Biochemist: The target is a DUF1667 domain-containing protein from bacteria, a family named for a domain of unknown function. The binder is a 72-residue helical minibinder.

Target sequence: MQLVCIVCPNGCRLDVTREGEGVKVEGARCKRGVKFAEEETIRPMRTVTSSVKTTVKGWRVVPVRTDGEIPKDKIFHLMSLLKDVTVTTPLPIGSVVAENVFGSGVNVVTTADMEEENE

Starting binder: GRKLTADDIEKIAAVVSPYLGGNKTAARNLKDQLRQFGDAEDAFMFLVIEAANVFDDEDSTELVKKVKAVLS

A model of the two together, with the target as the first chain:
Amino acid sequence: MQLVCIVCPNGCRLDVTREGEGVKVEGARCKRGVKFAEEETIRPMRTVTSSVKTTVKGWRVVPVRTDGEIPKDKIFHLMSLLKDVTVTTPLPIGSVVAENVFGSGVNVVTTADMEEENE
Amino acid sequence: GRKLTADDIEKIAAVVSPYLGGNKTAARNLKDQLRQFGDAEDAFMFLVIEAANVFDDEDSTELVKKVKAVLS
């Protein structure tokens, strides 16, 4: 992973490799460049499961998940996007209810088949 | 913060389950999401926001109070 350090005017090109629980940083000219690289590289990614509103008879909530990972620090932003989602018709499993969240290429999809009779 | 235990997760799921209308997939997903959190503070904040998203003000307030009691 390559970064350009923004901490100072030097604009060092940083080469960052994950090693165990930490990172190896090459190209930094100061400790602040190393810290910058660590923080940018060690950004936890999560799949998120949640529920959205529905008006469909027999369903109190519709379970959903992300179809990829998003940064952990974006989870609450994702939740604010889901506030505006309401499922008004029965959807098959895997239906997209929010597309390309944050421009990330990750969608929010349903995880239950609402067209299947409850067995 | 306080560590989220397997017992906490089961108790939270028991409190939340009636609000999910018996939806077993939603209940399973809730437990899976709670297992991804390392601490009770993050899990609680997530549940507060989720409840506000899907339930009315009265149900959200009651649910949040019950979950807070489990985590106290």

Where does the binder sit?

Structural biologist: On a surface with two characters. One part is a target helix offering Ile75, Phe76 and Met79, with Lys72 and Lys83 nearby. The other is made of strands and loops: Thr47 to Val52, then Arg60, Val61, Pro63 and Thr111. Binder helix 3 covers the target helix and reaches Ser50 and Ser51, while binder helix 2 runs along Thr47 to Thr49. Everything here, structures and outcomes alike, is computed and not measured, so whether any of these designs binds is unknown.

Biochemist: The first trial is A26M/E50S, in helices 2 and 3. What do the old residues do?

Structural biologist: Ala26 only grazes the target's Ser51, Val61 and Pro63. Glu50 does more: its side chain hydrogen-bonds to Ser50 and to the backbone of Ser51, and it packs against Ser50 and Met79. The double edit is expected to be a much weaker binder, so the starting design stays. The model gives no reliable placement, hence no new contacts to read. Ser is probably too short to replace Glu50, but Met26 could share the blame.

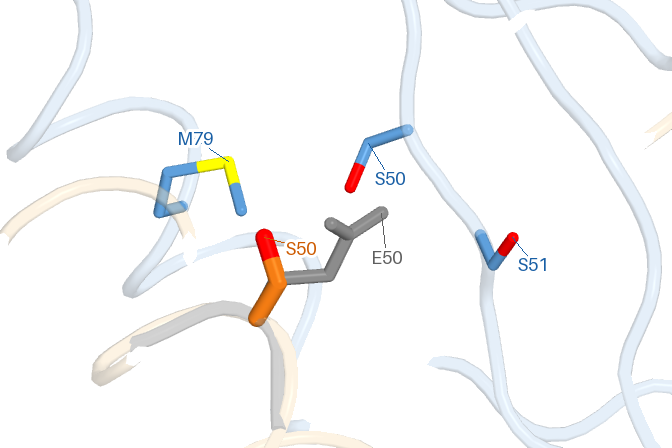
Close-up of E50S, laid onto the earlier design's pose, near target Ser50, Ser51 and Met79; the old side chain is gray, the new one orange and the target blue. Dashes in these pictures mark polar contacts in a single prediction; some don't hold up in repeat predictions, and the text doesn't count them.

Biochemist: Next is N23I/E50K. Asn23 is in the loop before helix 2. What changes?

Structural biologist: Asn23 lies at the fringe of target Trp59, Val61 and Pro63, and Glu50 has the contacts just described. This pair, too, is predicted to bind much more weakly, and it is dropped. Again the pose is unreliable. Lys reverses the charge of Glu50, a plausible cause, though Ile23 can't be cleared.

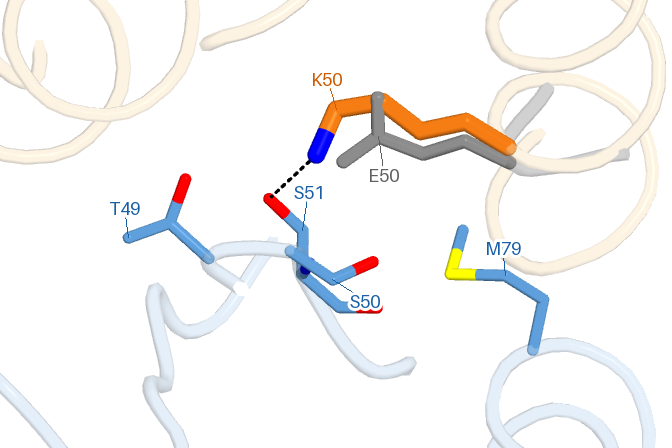
Close-up of E50K near target Thr49, Ser50, Ser51 and Met79.

Biochemist: Then M45A/E50R, both in helix 3. Met45 packs on target Phe76, and Glu50 is as before. How does it fare?

Structural biologist: A weaker binder is expected, and the working design is unchanged. Arg50 still packs on Ser50 and Met79 but loses both hydrogen bonds. Ala45 still meets Phe76, presumably with less greasy surface than Met. Elsewhere, Leu20 loses its contact with target Val61. The two edits can't be separated.

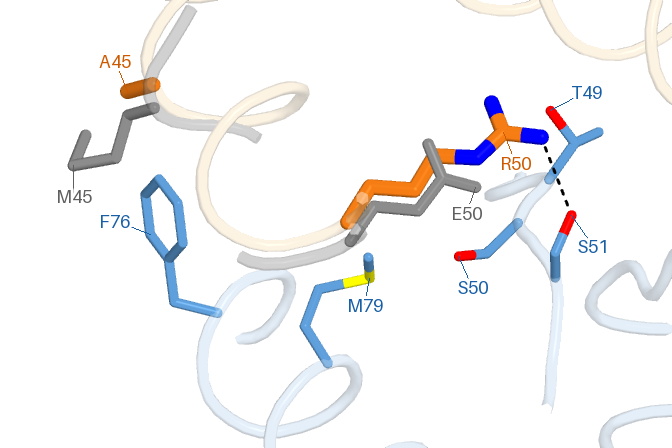
Close-up of M45A and E50R near target Thr49, Ser50, Ser51, Phe76 and Met79.

Biochemist: I9V/D32E is next, in helices 1 and 2. Does either residue touch the target?

Structural biologist: Neither Ile9 nor Asp32 makes a steady contact. The prediction is a stronger binder, and both edits are carried forward. Val9 and Glu32 make no steady contact either, so the interface doesn't explain the gain.

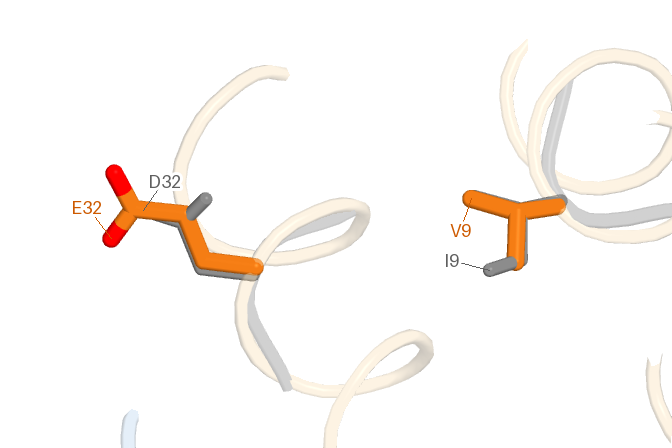
Close-up of I9V and D32E, with the old binder laid onto the new pose and no target residue close enough to be drawn.

Biochemist: Now Q36G/F55V. Gln36 ends helix 2, and Phe55 is in the loop after helix 3. What are they holding?

Structural biologist: The Gln36 side chain hydrogen-bonds to the backbone of target Thr47, while Phe55 packs on Arg60 and Val61. With both replaced, the design is expected to be a much weaker binder and is set aside. Gly36 merely skims Arg46 and Lys72, and Val55 has only a faint contact with Arg60. Gly has no side chain to make the lost hydrogen bond, and Val is smaller than Phe; either loss could matter.

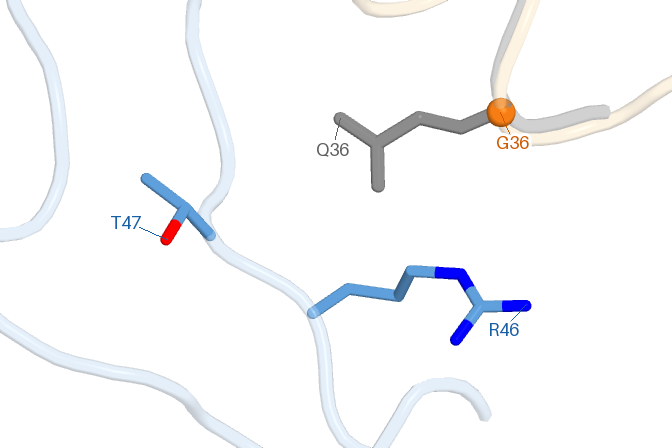
Close-up of Q36G near target Arg46 and Thr47.

Biochemist: Next, F46M/D59W, in helices 3 and 4. What is at stake?

Structural biologist: Phe46 packs on target Val48, Ile75 and Met79, and Asp59 forms a salt bridge with Arg60. The result is a weaker predicted binder, not carried forward. Met46 keeps Ile75 and Met79 and adds Phe76, but leaves Val48. Trp59 packs on Arg60 without the salt bridge, and that lost charge pairing is one likely cost.

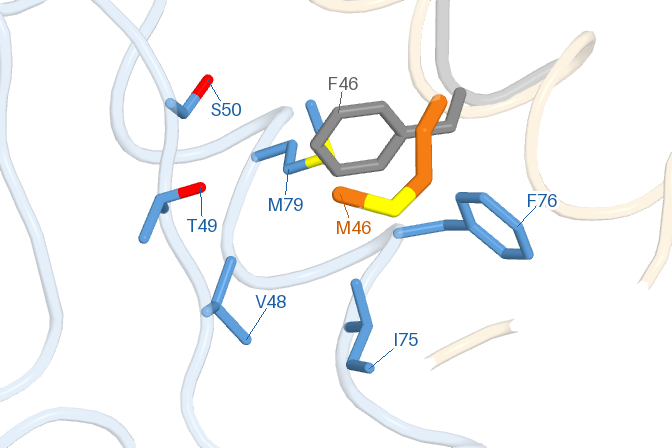
Close-up of F46M near target Val48, Thr49, Ser50, Ile75, Phe76 and Met79.

Biochemist: M45R/I49M goes back to helix 3. Met45 packs on target Phe76, and Ile49 on Phe76 and Met79. What happens?

Structural biologist: This pair is expected to be a stronger binder and becomes the working design. Arg45 still packs on Phe76, and Met49 keeps both old contacts while adding Ser80. Both new side chains are long and flexible, which may help them cover this helix, but the trial doesn't say which one matters more.

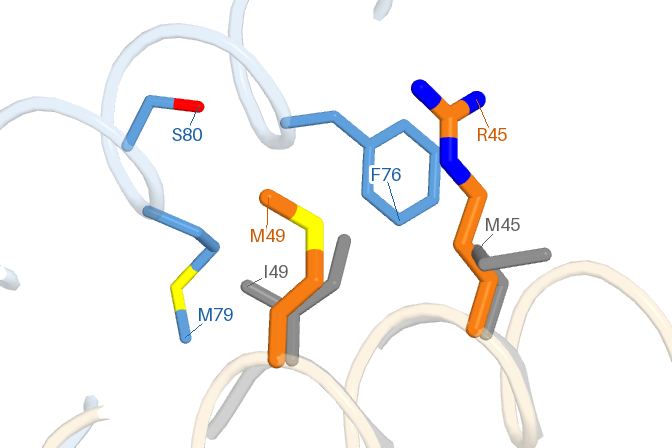
Close-up of M45R and I49M near target Phe76, Met79 and Ser80.

Biochemist: What about Y19I/R45E? Tyr19 is in helix 1.

Structural biologist: Tyr19 only brushes target Arg60, and Arg45 packs on Phe76. Here a much weaker binder is predicted, so Arg45 and Tyr19 stay. Ile19 and Glu45 hold the same contacts as their predecessors, while Asn23 loses its contact with Pro63. Glu is shorter than Arg and may cover Phe76 less well, but the contacts don't account for so large a drop.

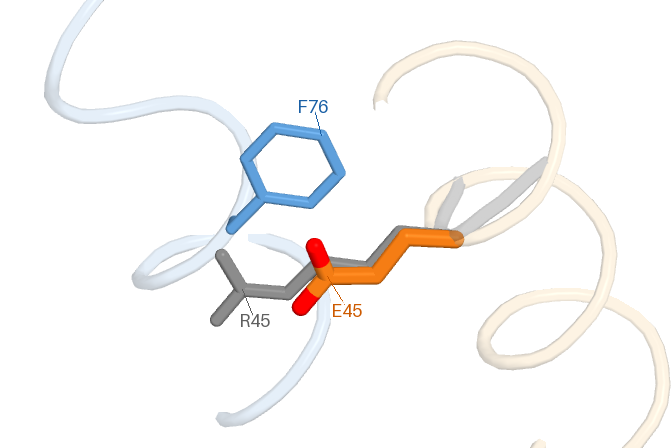
Close-up of R45E near target Phe76, with the old binder laid onto the new pose.

Biochemist: Y19F/L20F puts two Phe residues side by side in helix 1. Tyr19 grazes target Arg60, and Leu20 packs on Val61. The effect?

Structural biologist: Practically none: predicted binding is about the same, and the edits aren't kept. Phe20 still packs on Val61, and the backbone at Phe19 gains a hydrogen bond to Arg60. Thr25 loses Thr111, so small gains and losses may cancel.

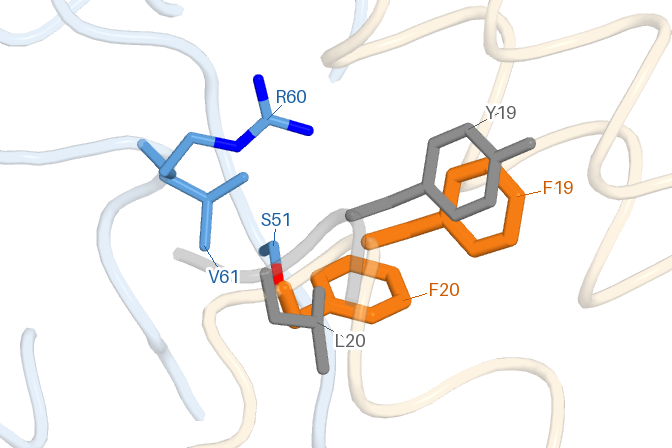
Close-up of Y19F and L20F near target Ser51, Arg60 and Val61.

Biochemist: Next comes G21Q/V54H. Gly21 is in the loop after helix 1, and Val54 is near the end of helix 3.

Structural biologist: Gly21 barely meets target Arg60, whereas Val54 packs on Ser51, Val52 and Val61. The pair is expected to bind much more weakly and goes no further. Yet Gln21 now packs on Arg60, and His54 keeps its packing and adds hydrogen bonds to Ser51. Against that, Leu20 loses Val61 and Phe46 loses Ile75. Perhaps the bulkier His crowds the site, but that is only a guess.

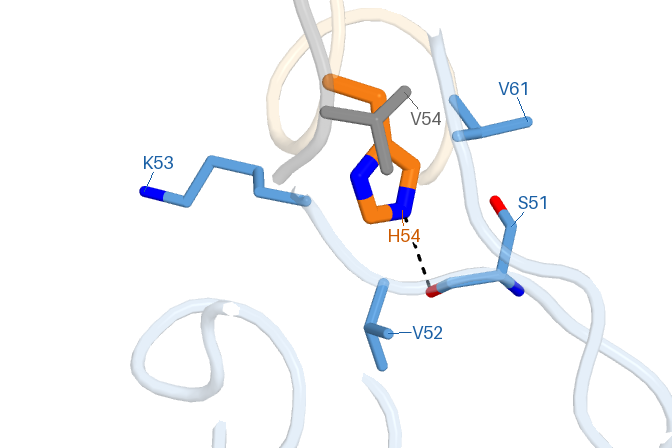
Close-up of V54H near target Ser51, Val52, Lys53 and Val61.

Biochemist: Then E50N/F55W. Glu50 has its hydrogen bonds to Ser50 and the Ser51 backbone, plus packing on Ser50 and Met79. Phe55 packs on target Val61. What does the model say?

Structural biologist: Again a much weaker binder, and the working design stands. Asn50 keeps the Ser50 hydrogen bond and Met79 but loses its link to Ser51, perhaps because it is shorter. Trp55 still packs on Val61, so its share of the loss is unclear.

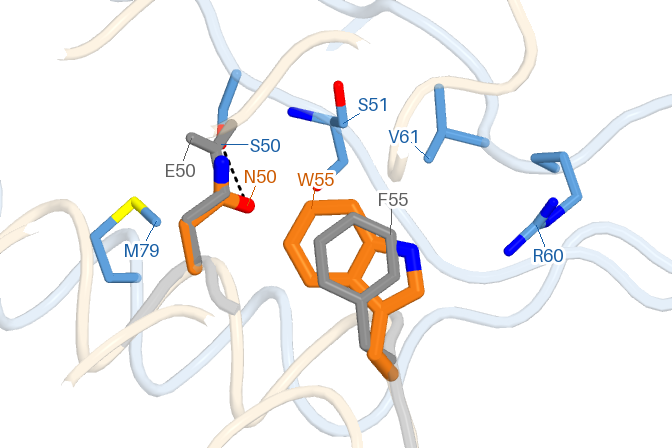
Close-up of E50N and F55W near target Ser50, Ser51, Arg60, Val61 and Met79.

Biochemist: E32Q/E50D is a subtler pair. Glu32 just reaches target Thr49, and Glu50 is as before. Does so little matter?

Structural biologist: It does in the prediction: a weaker binder, not adopted. Gln32 looks no different from Glu32 at the interface. Asp50, one carbon shorter than Glu, keeps the Ser50 hydrogen bond and Met79 but loses Ser51. That shorter reach is the likelier cause, though not an isolated one.

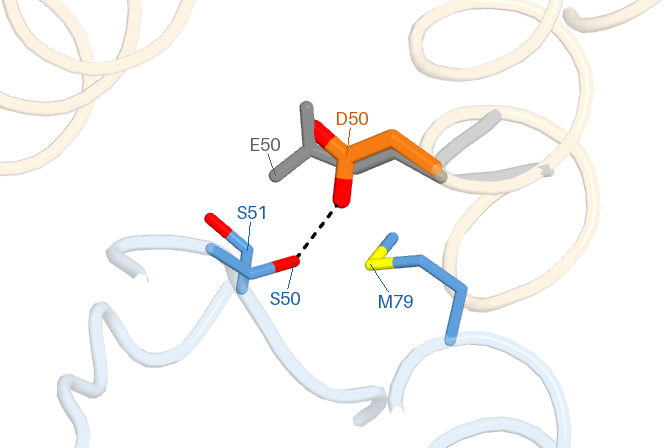
Close-up of E50D near target Ser50, Ser51 and Met79.

Biochemist: L20D/F46S puts polar residues in helices 1 and 3. Leu20 packs on target Val61, and Phe46 on Ile75 and Met79. And the outcome?

Structural biologist: The model expects a weaker binder, so both old residues remain. Asp20 still lies against Val61, but Ser46 keeps only Met79. A small polar Ser can't fill in for Phe on a greasy patch, and a charged Asp beside Val61 may also cost something.

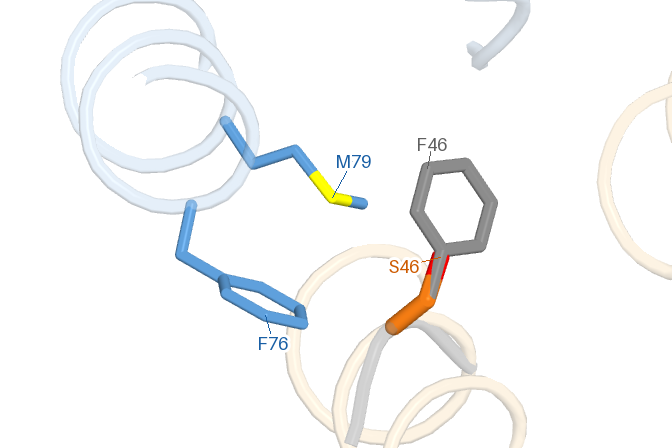
Close-up of F46S near target Phe76 and Met79, with the old binder laid onto the new pose.

Biochemist: Now T25Q/E50Y. Thr25, in helix 2, packs on target Pro63 and Thr111; Glu50 still has its Ser50, Ser51 and Met79 contacts. What follows?

Structural biologist: A stronger binder is predicted, and both edits join the working design. Tyr50 packs on Ser50, Ser51 and Met79 and hydrogen-bonds to Ser51. Gln25 keeps Pro63 and Thr111, and the Asn29 side chain gains a hydrogen bond to the backbone of Val64. Tyr may suit this spot by pairing a broad aromatic ring with a polar group, but Gln25 could contribute too.

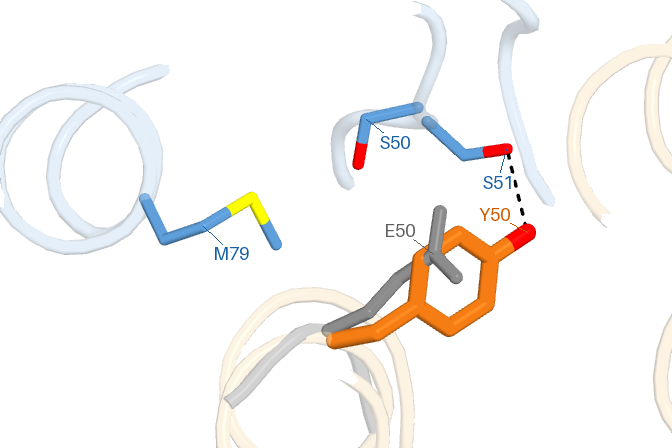
Close-up of E50Y near target Ser50, Ser51 and Met79.

Biochemist: F37V/D59F is next. Phe37, in the loop after helix 2, packs on target Ile75, and Asp59 has its salt bridge with Arg60.

Structural biologist: With these two edits the design is expected to be a much weaker binder, and it is rejected. Val37 loses Ile75 and scarcely reaches Lys72. Phe59 packs on Arg60 but, being uncharged, can't form the salt bridge. Both losses are plausible causes.

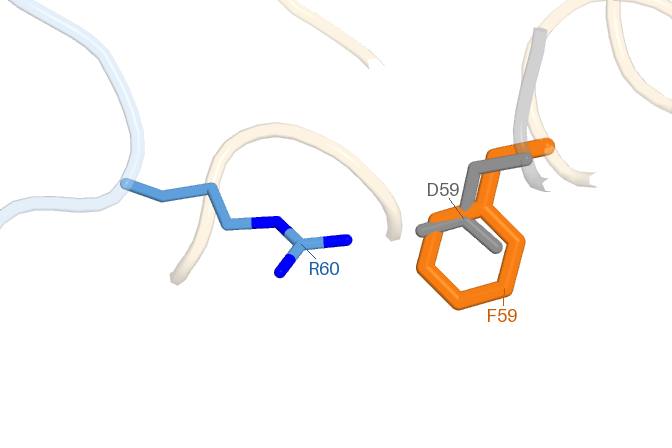
Close-up of D59F near target Arg60.

Biochemist: Then E41K/V54N, both in helix 3. Glu41 has no steady contact, and Val54 packs on target Ser51, Val52, Lys53 and Val61. Does it shift anything?

Structural biologist: Hardly; predicted binding is about the same, and the working design is retained. Lys41 also stays clear of the target. Asn54 still packs on Ser51, Val52 and Val61, and its side chain hydrogen-bonds to the backbone of Lys53, which may offset the lost greasy surface.

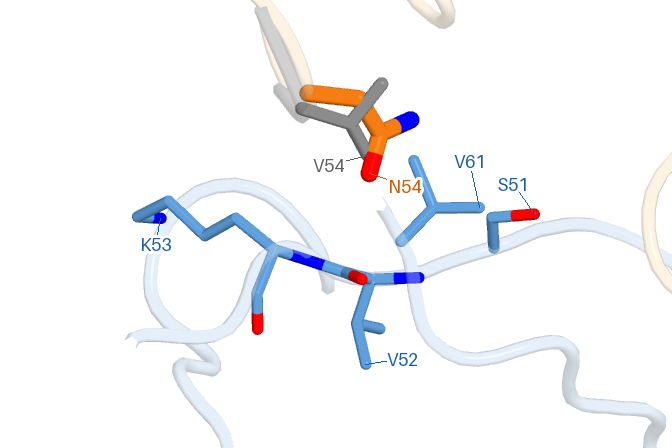
Close-up of V54N near target Ser51, Val52, Lys53 and Val61.

Biochemist: What of Q25L/F46H? Gln25 packs on target Pro63 and Thr111, and Phe46 on Ile75 and Met79.

Structural biologist: That is predicted to be a weaker binder and isn't kept. Leu25 holds the same two contacts, but Asn29 loses its hydrogen bonds to Thr111 and the Val64 backbone. His46 keeps Met79 and drops Ile75, perhaps because it is more polar than Phe. Either edit may be responsible.

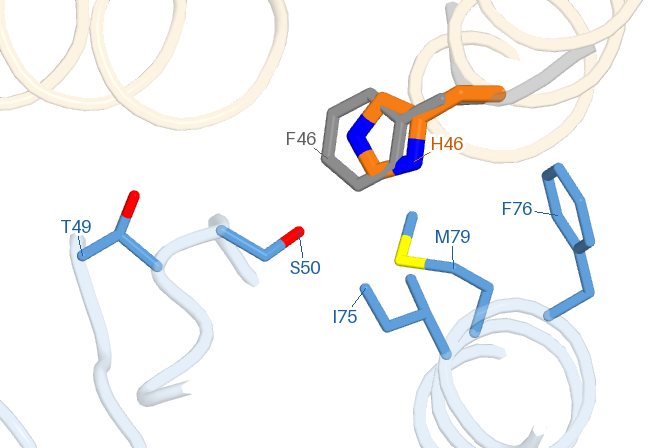
Close-up of F46H near target Thr49, Ser50, Ile75, Phe76 and Met79.

Biochemist: Y19L/R45N revisits two positions. Tyr19 skims target Arg60, and Arg45 packs on Phe76. Where does it land?

Structural biologist: Weaker, according to the model, so it isn't adopted. Leu19 and Asn45 keep the old contacts, but Asp42 loses Phe76 and Phe55 loses Val61. Asn is much shorter than Arg, which may leave Phe76 less covered.

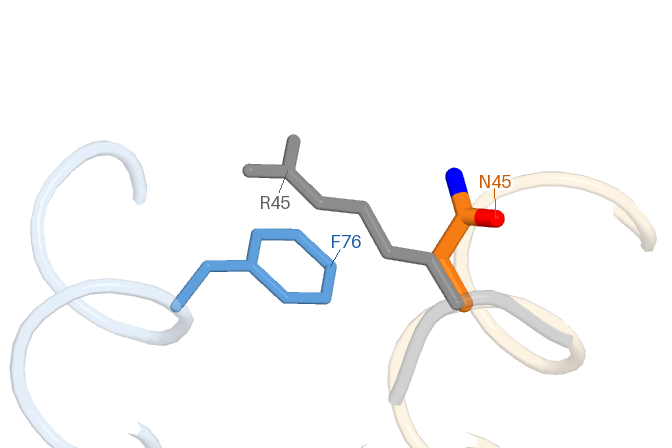
Close-up of R45N near target Phe76.

Biochemist: And V54N/T61S? Thr61, in helix 4, has no steady contact, and Val54 packs as before.

Structural biologist: Predicted binding is about the same once more, and the edits aren't carried forward. Ser61 is also away from the target. Asn54 packs on Ser51, Val52 and Val61 and hydrogen-bonds to the backbone of Val52 and Lys53, so the same trade of greasy surface for polar contacts seems to apply.

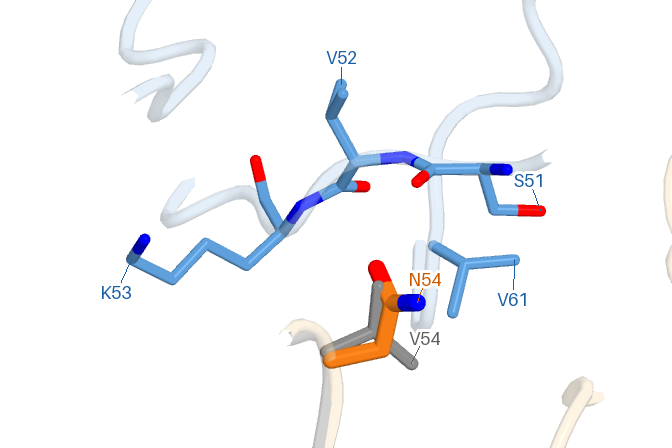
Close-up of V54N near target Ser51, Val52, Lys53 and Val61.

Biochemist: Which design is best overall?

Structural biologist: The one set by T25Q/E50Y, which also carries I9V, D32E, M45R and I49M. It is expected to be a much stronger binder than the starting design, with a confidently predicted interface.

Final binder: GRKLTADDVEKIAAVVSPYLGGNKQAARNLKEQLRQFGDAEDAFRFLVMYAANVFDDEDSTELVKKVKAVLS

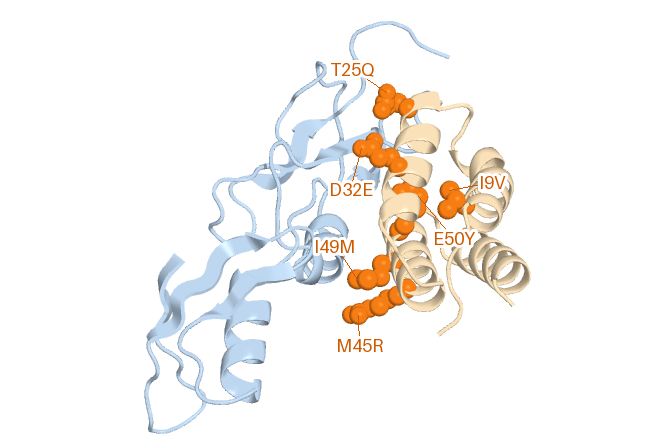
The whole final complex, with the target pale blue, the binder pale orange and the side chains that differ from the start shown as orange spheres.

Biochemist: So what does this target want from a binder?

Structural biologist: The predictions favor a binder helix 3 that covers the target's Ile75, Phe76 and Met79. Position 46 wants Phe: Met, Ser and His all came in weaker pairs. Position 45 favors a long Arg over Phe76, with Ala, Glu and Asn all in losing pairs, and Met at 49 goes with it. At 50, Tyr is the best seen. Glu is workable, but Ser, Lys, Arg, Asn and Asp all sat in weaker designs.

Around the edge, the predictions favor keeping Asp59 for its salt bridge with Arg60, Gln36 for the Thr47 backbone, and Phe at 37 and 55. Position 54 accepts Val or Asn, while His is doubtful. Position 25 favors Gln, with less certainty. What to avoid is short or polar replacements at 46, and the loss of the charge at 59. Since every trial paired two edits, these are leanings for each position, not proofs.